Side-chain substitutions in a minibinder against a phage-associated protein

The site on this phage-associated protein posed a problem of mixed chemistry. Aromatic and aliphatic side chains lay among polar groups and exposed backbone, across both helices and loops. A binder had to cover the greasy surface without stripping water from polar atoms that it could not supply with a new partner.

The target sequence was: MYNTRHVLNTLLQRAFKEGRTDVSPMKAQKLLFYTHGWHLATTGHPAIEHNFDVWQFGPVVPDLYHDLKHFGSGPVSSYVKNPFEDKPFVVNPMKKALYESLDIAWEKYIGIPAVNLSAMTHEVGSPWDVARRQGLSTIPNALIRDYFVRSASR

The starting minibinder, 79 residues long, was: MRRRLRRLLRFLMLELQEVYERAYNRLGDGDRDDSEEARDVARAFEIWVRLFQAGGDPDADDDDDIDFMRRVIARVLSQ

Co-folded model of the target and the binder:
Amino acid sequence: MYNTRHVLNTLLQRAFKEGRTDVSPMKAQKLLFYTHGWHLATTGHPAIEHNFDVWQFGPVVPDLYHDLKHFGSGPVSSYVKNPFEDKPFVVNPMKKALYESLDIAWEKYIGIPAVNLSAMTHEVGSPWDVARRQGLSTIPNALIRDYFVRSASR
Amino acid sequence: MRRRLRRLLRFLMLELQEVYERAYNRLGDGDRDDSEEARDVARAFEIWVRLFQAGGDPDADDDDDIDFMRRVIARVLSQ
């Protein structure tokens, strides 16, 4: 697994290189969730260090919510920095499994509006749905892995 | 009739997308499950999906559902 902000910045780097203006704070969280889910399914290991929390609009990493809040409903237009780092970083491009997971998530989800991505995470039997019904505040990575493994076999 | 409803629903979806983003941004520190605004916005989207999939029903409930969505949209956008 990798530093959570480095993985988010890796997603943002791709968005910036493509000139995208449709990656809001909420959409960035959902893309991160799907990248993490496909990474769990393909490698058995989490992509990011943080867990996703159960929020009203789906899975959210709270630290990143606060990092991105100032962009409002507009596009995320700058990188995030860890408090202990002097500048923002991305994940090393030699980390092929992570970049492949990002590629899968990008192909499948980048064209989907944030509201629809949020609603998709609420599907009956989804990791968010199961965690919510169990009264959990965070979504166990095992639930996420099992869900995306099933999705991979479809 | 159905064509006019579909046109209205497409327009409402553009507003719902913005409304969702604003409600998300307003969730605040840790109030992720108890926001009345967020619940109303999620409900409005659920109604939109139901109406869009059904193609609309002449039942009077459609008018009430559309009014609810419009009220939620107006409230969120006015803040």

Each step compared a variant with the incumbent, the best design up to that point. All structures and all shifts in binding were computed, and none was checked by experiment.

Step 1, Q17M/E21R, made the binder far less likely to bind, by the model. In the binder's first helix, Glu21 had hydrogen-bonded to target Ser24 and lain against Met26 and Ser73, while Gln17 had only grazed target Pro113 and Val115. The variant could not be placed reliably on the target. Reversing the charge at position 21 was a plausible cause, but the two substitutions were not separated. The starting design remained the incumbent.

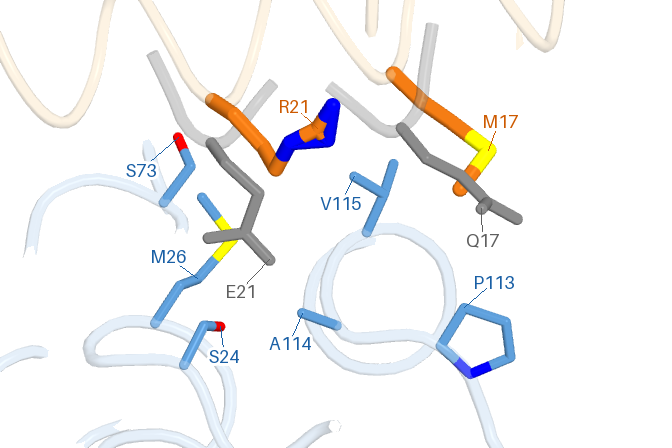
Q17M/E21R near target Ser24, Met26, Ser73 and Val115, with old side chains in gray, new ones in orange and target residues in blue. Only one of the repeated predictions is pictured each time, with dashes for its possible hydrogen bonds; some don't hold up in repeat predictions, and the text doesn't count them.

In step 2, Y20F gave a design that the model rated far more likely to bind, and it became the incumbent. Tyr20, in the binder's first helix, had rested on target Met26, Phe57 and Val115. Phe20 kept the latter two as the pose shifted. Binder Met13 reached target Pro113 and binder Gln17 hydrogen-bonded to the backbone of target Ala114, while some contacts elsewhere lapsed. Removing the hydroxyl probably spared the cost of burying a polar group on a hydrophobic patch.

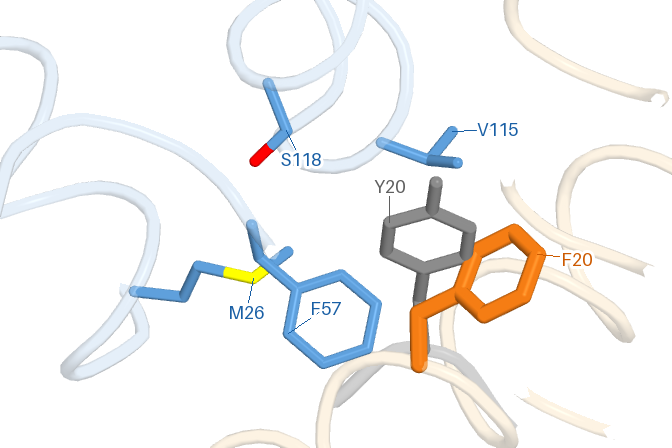
Y20F with target Met26, Phe57, Val115 and Ser118.

Step 3, Y24F/N25A, left the modelled likelihood of binding about the same and was not kept. In the first helix, binder Phe24 covered the same target residues as the tyrosine: Pro25, Met26, Phe57, Val60 and Tyr65. Binder Ala25 lost a hydrogen bond to the backbone of target Lys69, but its own backbone still bonded to target Tyr65 and Lys69. That reliance on main-chain atoms may explain the tolerance.

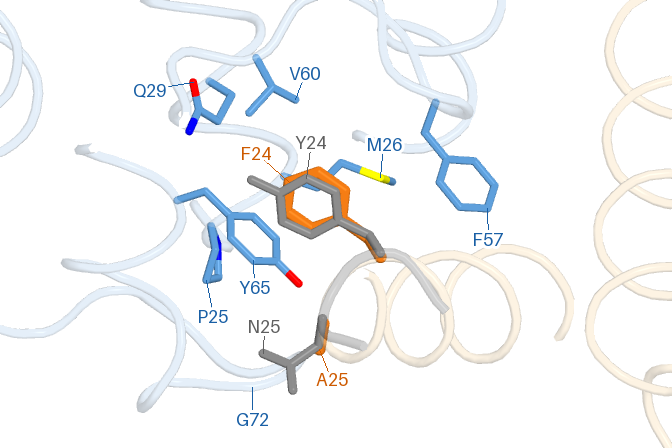
Y24F/N25A with target Pro25, Met26, Phe57, Tyr65 and Gly72.

With A42T in step 4, the design was predicted to be about as likely to bind as the incumbent, which stayed. Ala42, in the binder's second helix, had only brushed target Gln56, whereas threonine hydrogen-bonded to it. Such a bond replaces bonds to water, so the net gain may have been negligible.

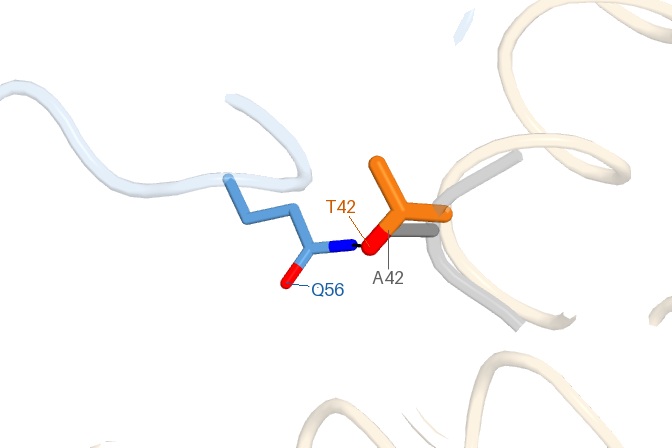
A42T beside target Gln56.

Step 5 tested Y24F alone, and the model found binding neither more nor less likely. The binder's ring kept all its packing partners, and its backbone gained a hydrogen bond to target Tyr65. The hydroxyl therefore seemed neither useful nor costly here, unlike the one at binder position 20. Tyrosine was retained.

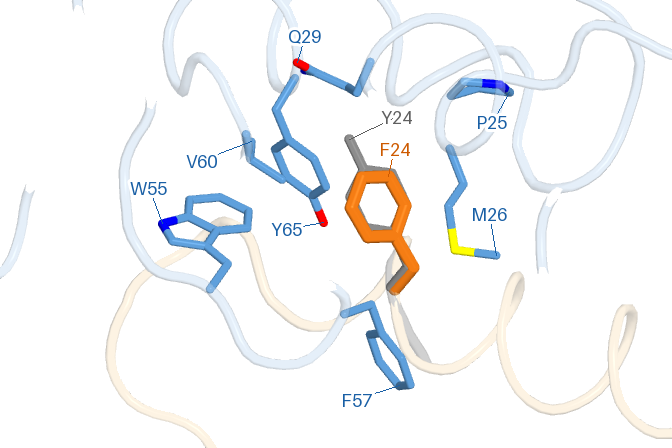
Y24F among target Pro25, Met26, Phe57, Val60 and Tyr65.

G30L/W48Y, in step 6, was more likely to bind according to the model, and both substitutions were carried forward. Gly30, in a binder loop, had made no lasting contact, but leucine lay against target Gln56 and Phe57. In the second helix, binder Tyr48 did what tryptophan had done, touching target Val115 and hydrogen-bonding to Asn116. Elsewhere, binder Tyr24 gained target Trp55 and binder Gln17 traded target Ala114 for Pro113. Extra hydrophobic cover from leucine was an appealing explanation, although neither substitution was tested alone.

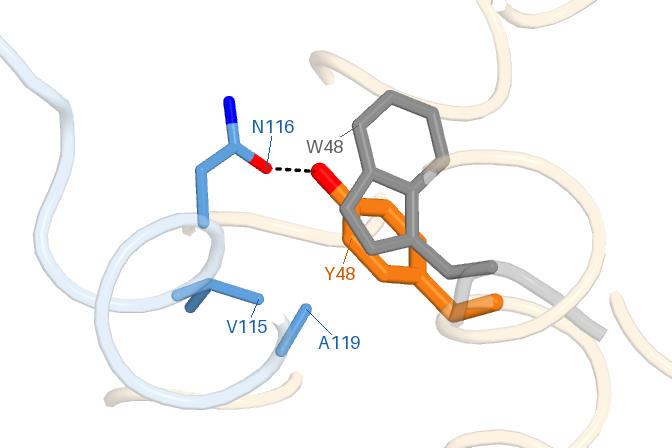
W48Y with target Val115, Asn116 and Ala119.

Step 7 introduced E18Q/N25W, with little effect on the computed likelihood of binding. In the first helix, binder Gln18 lost the hydrogen bond that glutamate had made to target Ser73. Binder Trp25 added packing against target Lys69 but gave up a bond to the backbone of Gly72. The gains and losses may have cancelled, or each may have mattered little. The incumbent stood.

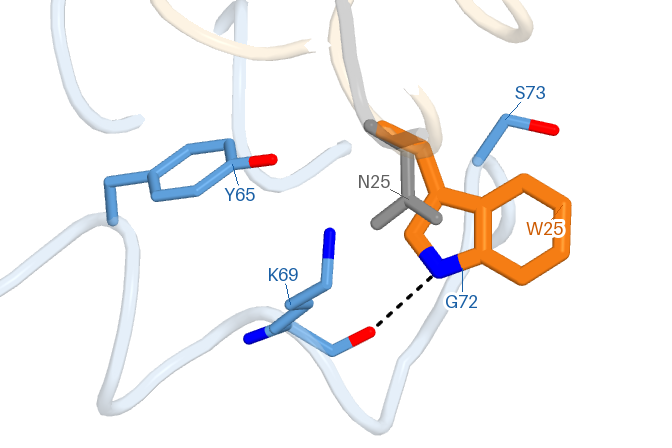
N25W near target Tyr65, Lys69, Gly72 and Ser73.

In step 8, D61V made binding more likely, by the model, and joined the incumbent. Neither aspartate nor valine at this binder loop position had a steady contact with the target. Elsewhere, binder Gln17 lost its packing on target Pro113, and binder Ala42 lost a backbone hydrogen bond to target Gln56. The contacts did not explain the improvement.

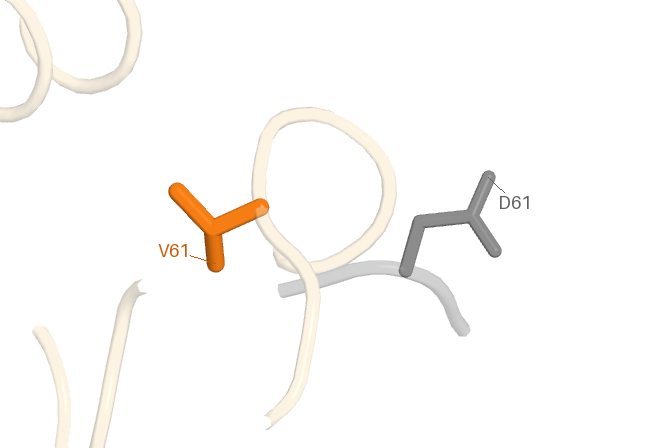
D61V, with the old binder laid onto the new pose and no target residue close enough to draw.

The N25H variant of step 9 was about as likely to bind as the incumbent in the prediction, and was set aside. Like tryptophan before it, binder His25 leaned on target Lys69 and lost the bond to the backbone of Gly72, while keeping its own backbone bonds. This again suggested that the main chain mattered more than the side chain here.

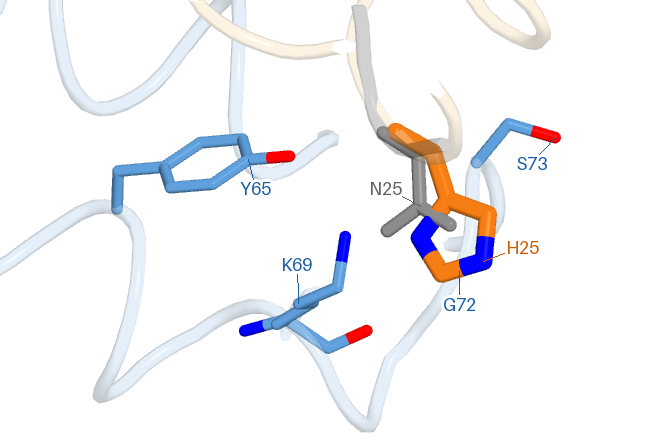
N25H near target Tyr65, Lys69, Gly72 and Ser73.

For R22S/Y24H in step 10, the model indicated an essentially unchanged chance of binding. Binder Arg22 had scarcely reached target Ser73, whereas Ser22 made a backbone hydrogen bond to it. The smaller ring of binder His24 stayed on target Met26, Trp55 and Phe57 but no longer packed against Pro25 or Tyr65. New contacts elsewhere, including binder Val41 on target Phe57, may have compensated. Neither substitution was kept.

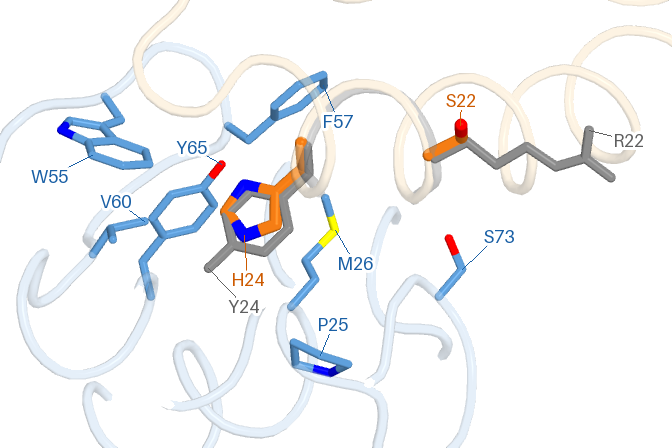
R22S/Y24H with target Met26, Trp55, Phe57, Tyr65 and Ser73.

Step 11, A23F/G28I, produced a design less likely to bind, by the model, and the incumbent stayed. Both binder residues added packing, Phe23 in the first helix against target Phe57, and Ile28 in the following loop against target Tyr65 and His66. However, binder Tyr24 lost target Trp55, and binder Asn25 lost its bonds to the backbone of target Lys69 and Gly72. The added bulk may have displaced these neighbours, though the pairing obscured which substitution was responsible.

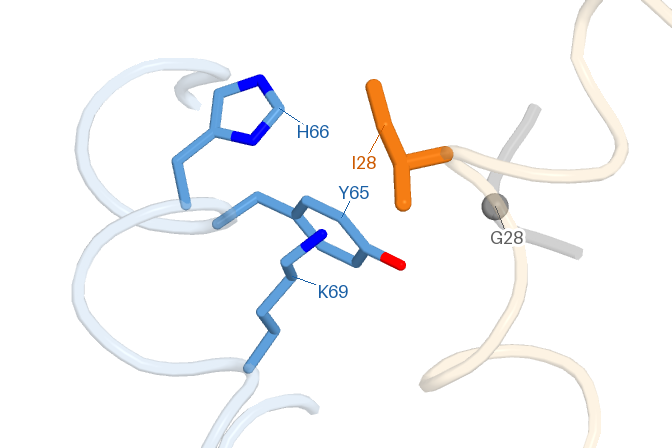
G28I near target Tyr65, His66 and Lys69, with the old binder laid onto the new pose.

After R22T/Q53N in step 12, binding was predicted to be about as likely as before, and the pair was dropped. Binder Thr22, like arginine, only skimmed target Ser73. In the second helix, binder Gln53 had hydrogen-bonded to the backbone of target Ala119, whereas the shorter asparagine made no stable contact. That bond appeared dispensable.

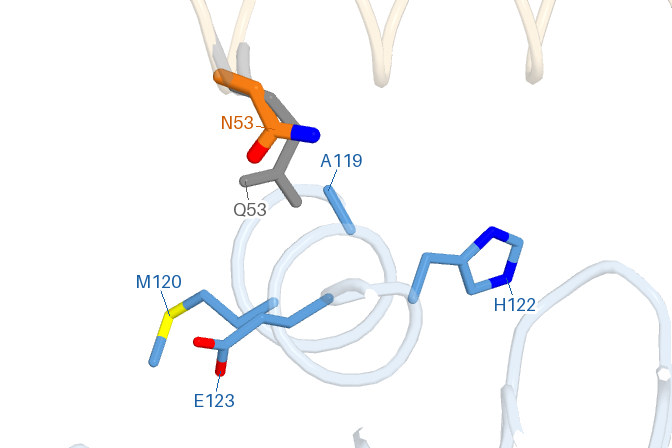
Q53N with target Ala119, Met120, His122 and Glu123.

Q17P, in step 13, lowered the modelled likelihood of binding and was not adopted. Binder Pro17 sat against target Val115 just as glutamine had, so the contacts offered no explanation. Proline lacks the backbone NH used in helical hydrogen bonding, and it may have strained the first helix.

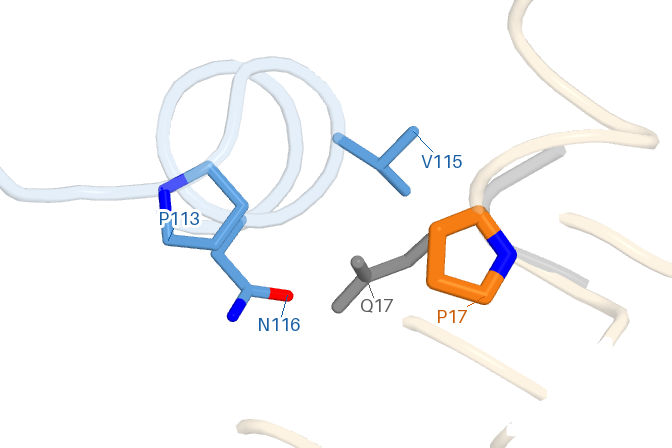
Q17P near target Pro113, Val115 and Asn116.

Step 14 made the substitution G28V, which the model judged less likely to bind, so glycine stayed. Binder Val28 packed against target Tyr65 but lost glycine's backbone hydrogen bond to it. Binder Tyr24 and Asp29 both came off target Trp55, and binder Phe45 came off target Gln56. Together with the isoleucine variant, this suggested that the loop needed a shape easy for glycine and awkward for beta-branched residues.

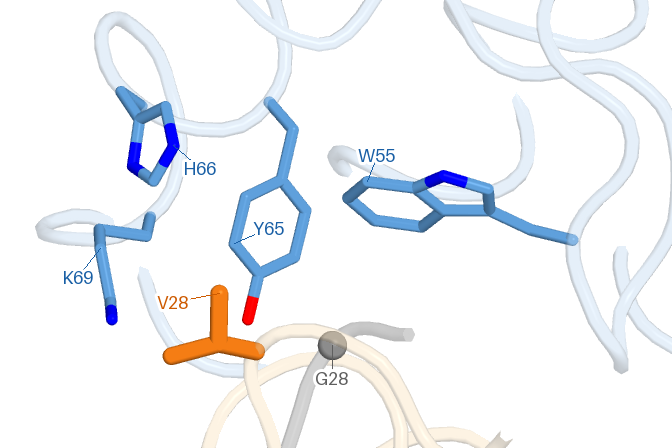
G28V with target Trp55, Tyr65, His66 and Lys69.

With F45Y/Y48M in step 15, the binder was computed to be less likely to bind, and the incumbent was retained. In the second helix, binder Tyr45 kept target Gln56, Phe57 and His122 but exchanged packing on Ser118 for a hydrogen bond. Binder Met48 touched target Val115 and Ala119 but lost the hydrogen bond to Asn116. Either burying a new hydroxyl or removing a hydrogen-bonding ring could have been the cost.

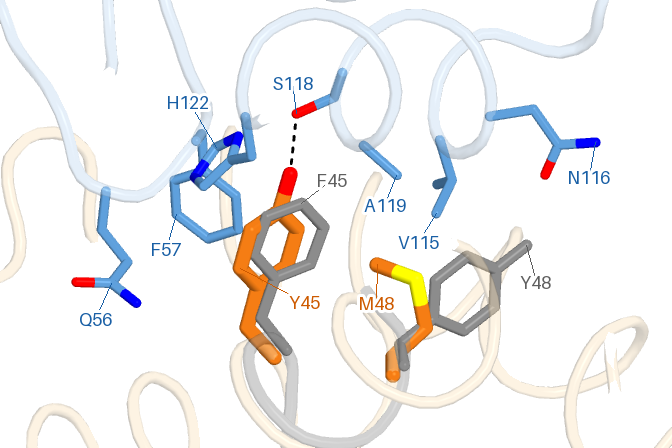
F45Y/Y48M with target Phe57, Val115, Asn116, Ser118 and His122.

L27V, in step 16, made no clear difference to the predicted chance of binding and was not carried forward. At the end of the binder's first helix, leucine and valine alike made only glancing contact with target Tyr65, so there was probably little to lose. Binder Asn25 lost its bond to the backbone of target Gly72 without evident penalty.

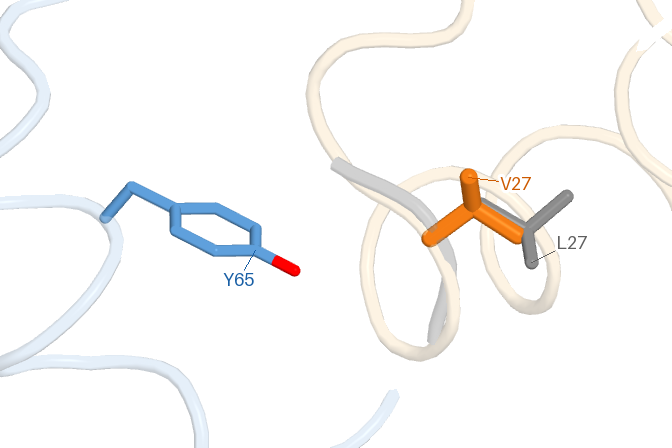
L27V beside target Tyr65.

In step 17, F20W was less likely to bind, by the model, and phenylalanine stayed. Binder Trp20 kept target Val115 but lost Phe57. Binder Phe45 also left target Ser118 and His122 for Val115, and small gains along the first helix did not make up the difference. Since tyrosine had also fared worse than phenylalanine, this patch seemed to suit a compact, wholly nonpolar ring.

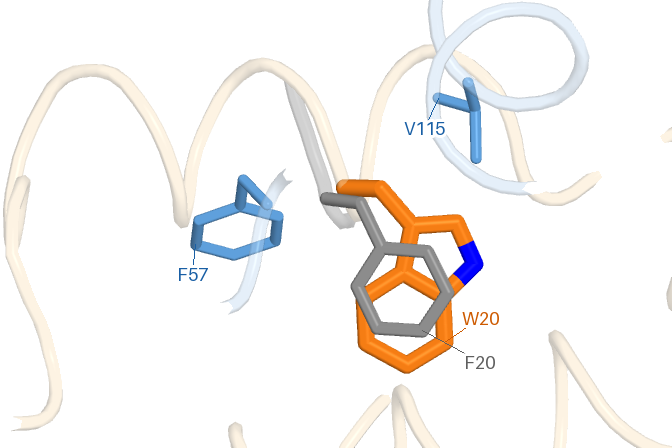
F20W with target Phe57 and Val115.

The best design of the series was the incumbent from step 8, carrying Y20F/G30L/W48Y/D61V. By the model, it was far more likely to bind than the start, and its interface was predicted with confidence.

Its sequence was: MRRRLRRLLRFLMLELQEVFERAYNRLGDLDRDDSEEARDVARAFEIYVRLFQAGGDPDAVDDDDIDFMRRVIARVLSQ

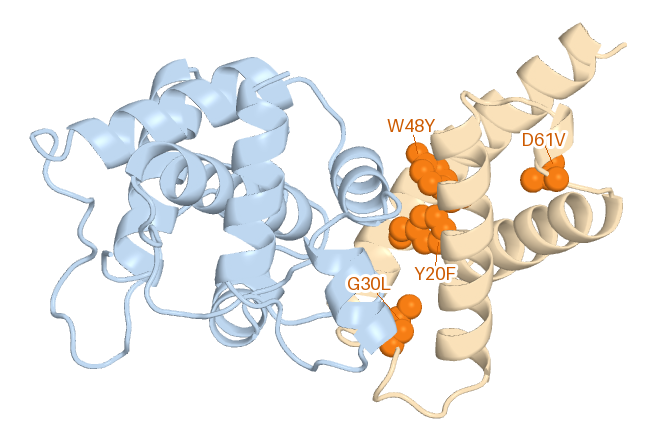
The whole final complex, with the target in pale blue, the binder in pale orange and side chains that differ from the start as orange spheres.

The predictions favored a binder that surrounded target Phe57 and Val115 with hydrophobic side chains. The clearest preference was for phenylalanine at binder position 20, touching both. Binder position 24 laid a ring across target Met26 and Phe57, with tyrosine, phenylalanine and, in a paired change, histidine all tolerated. Position 25 bonded through its backbone and accepted side chains both small and large. In the adjoining loop, the predictions favored glycine at 28, and leucine at 30 when paired with tyrosine at 48. On the second helix, they favored binder Phe45 against target Phe57 and His122, together with a ring at 48 able to hydrogen-bond to target Asn116. Valine was preferred to aspartate at binder position 61 for no reason visible at the interface.

The binder substitutions to avoid, according to the model, were a larger or more polar ring at 20, proline at 17, beta-branched residues at 28, and the pairs Q17M/E21R and F45Y/Y48M. Gaining or losing a single hydrogen bond at 42 or 53 counted for little, and added bulk tended to be disfavored where it disturbed packing that was already in place.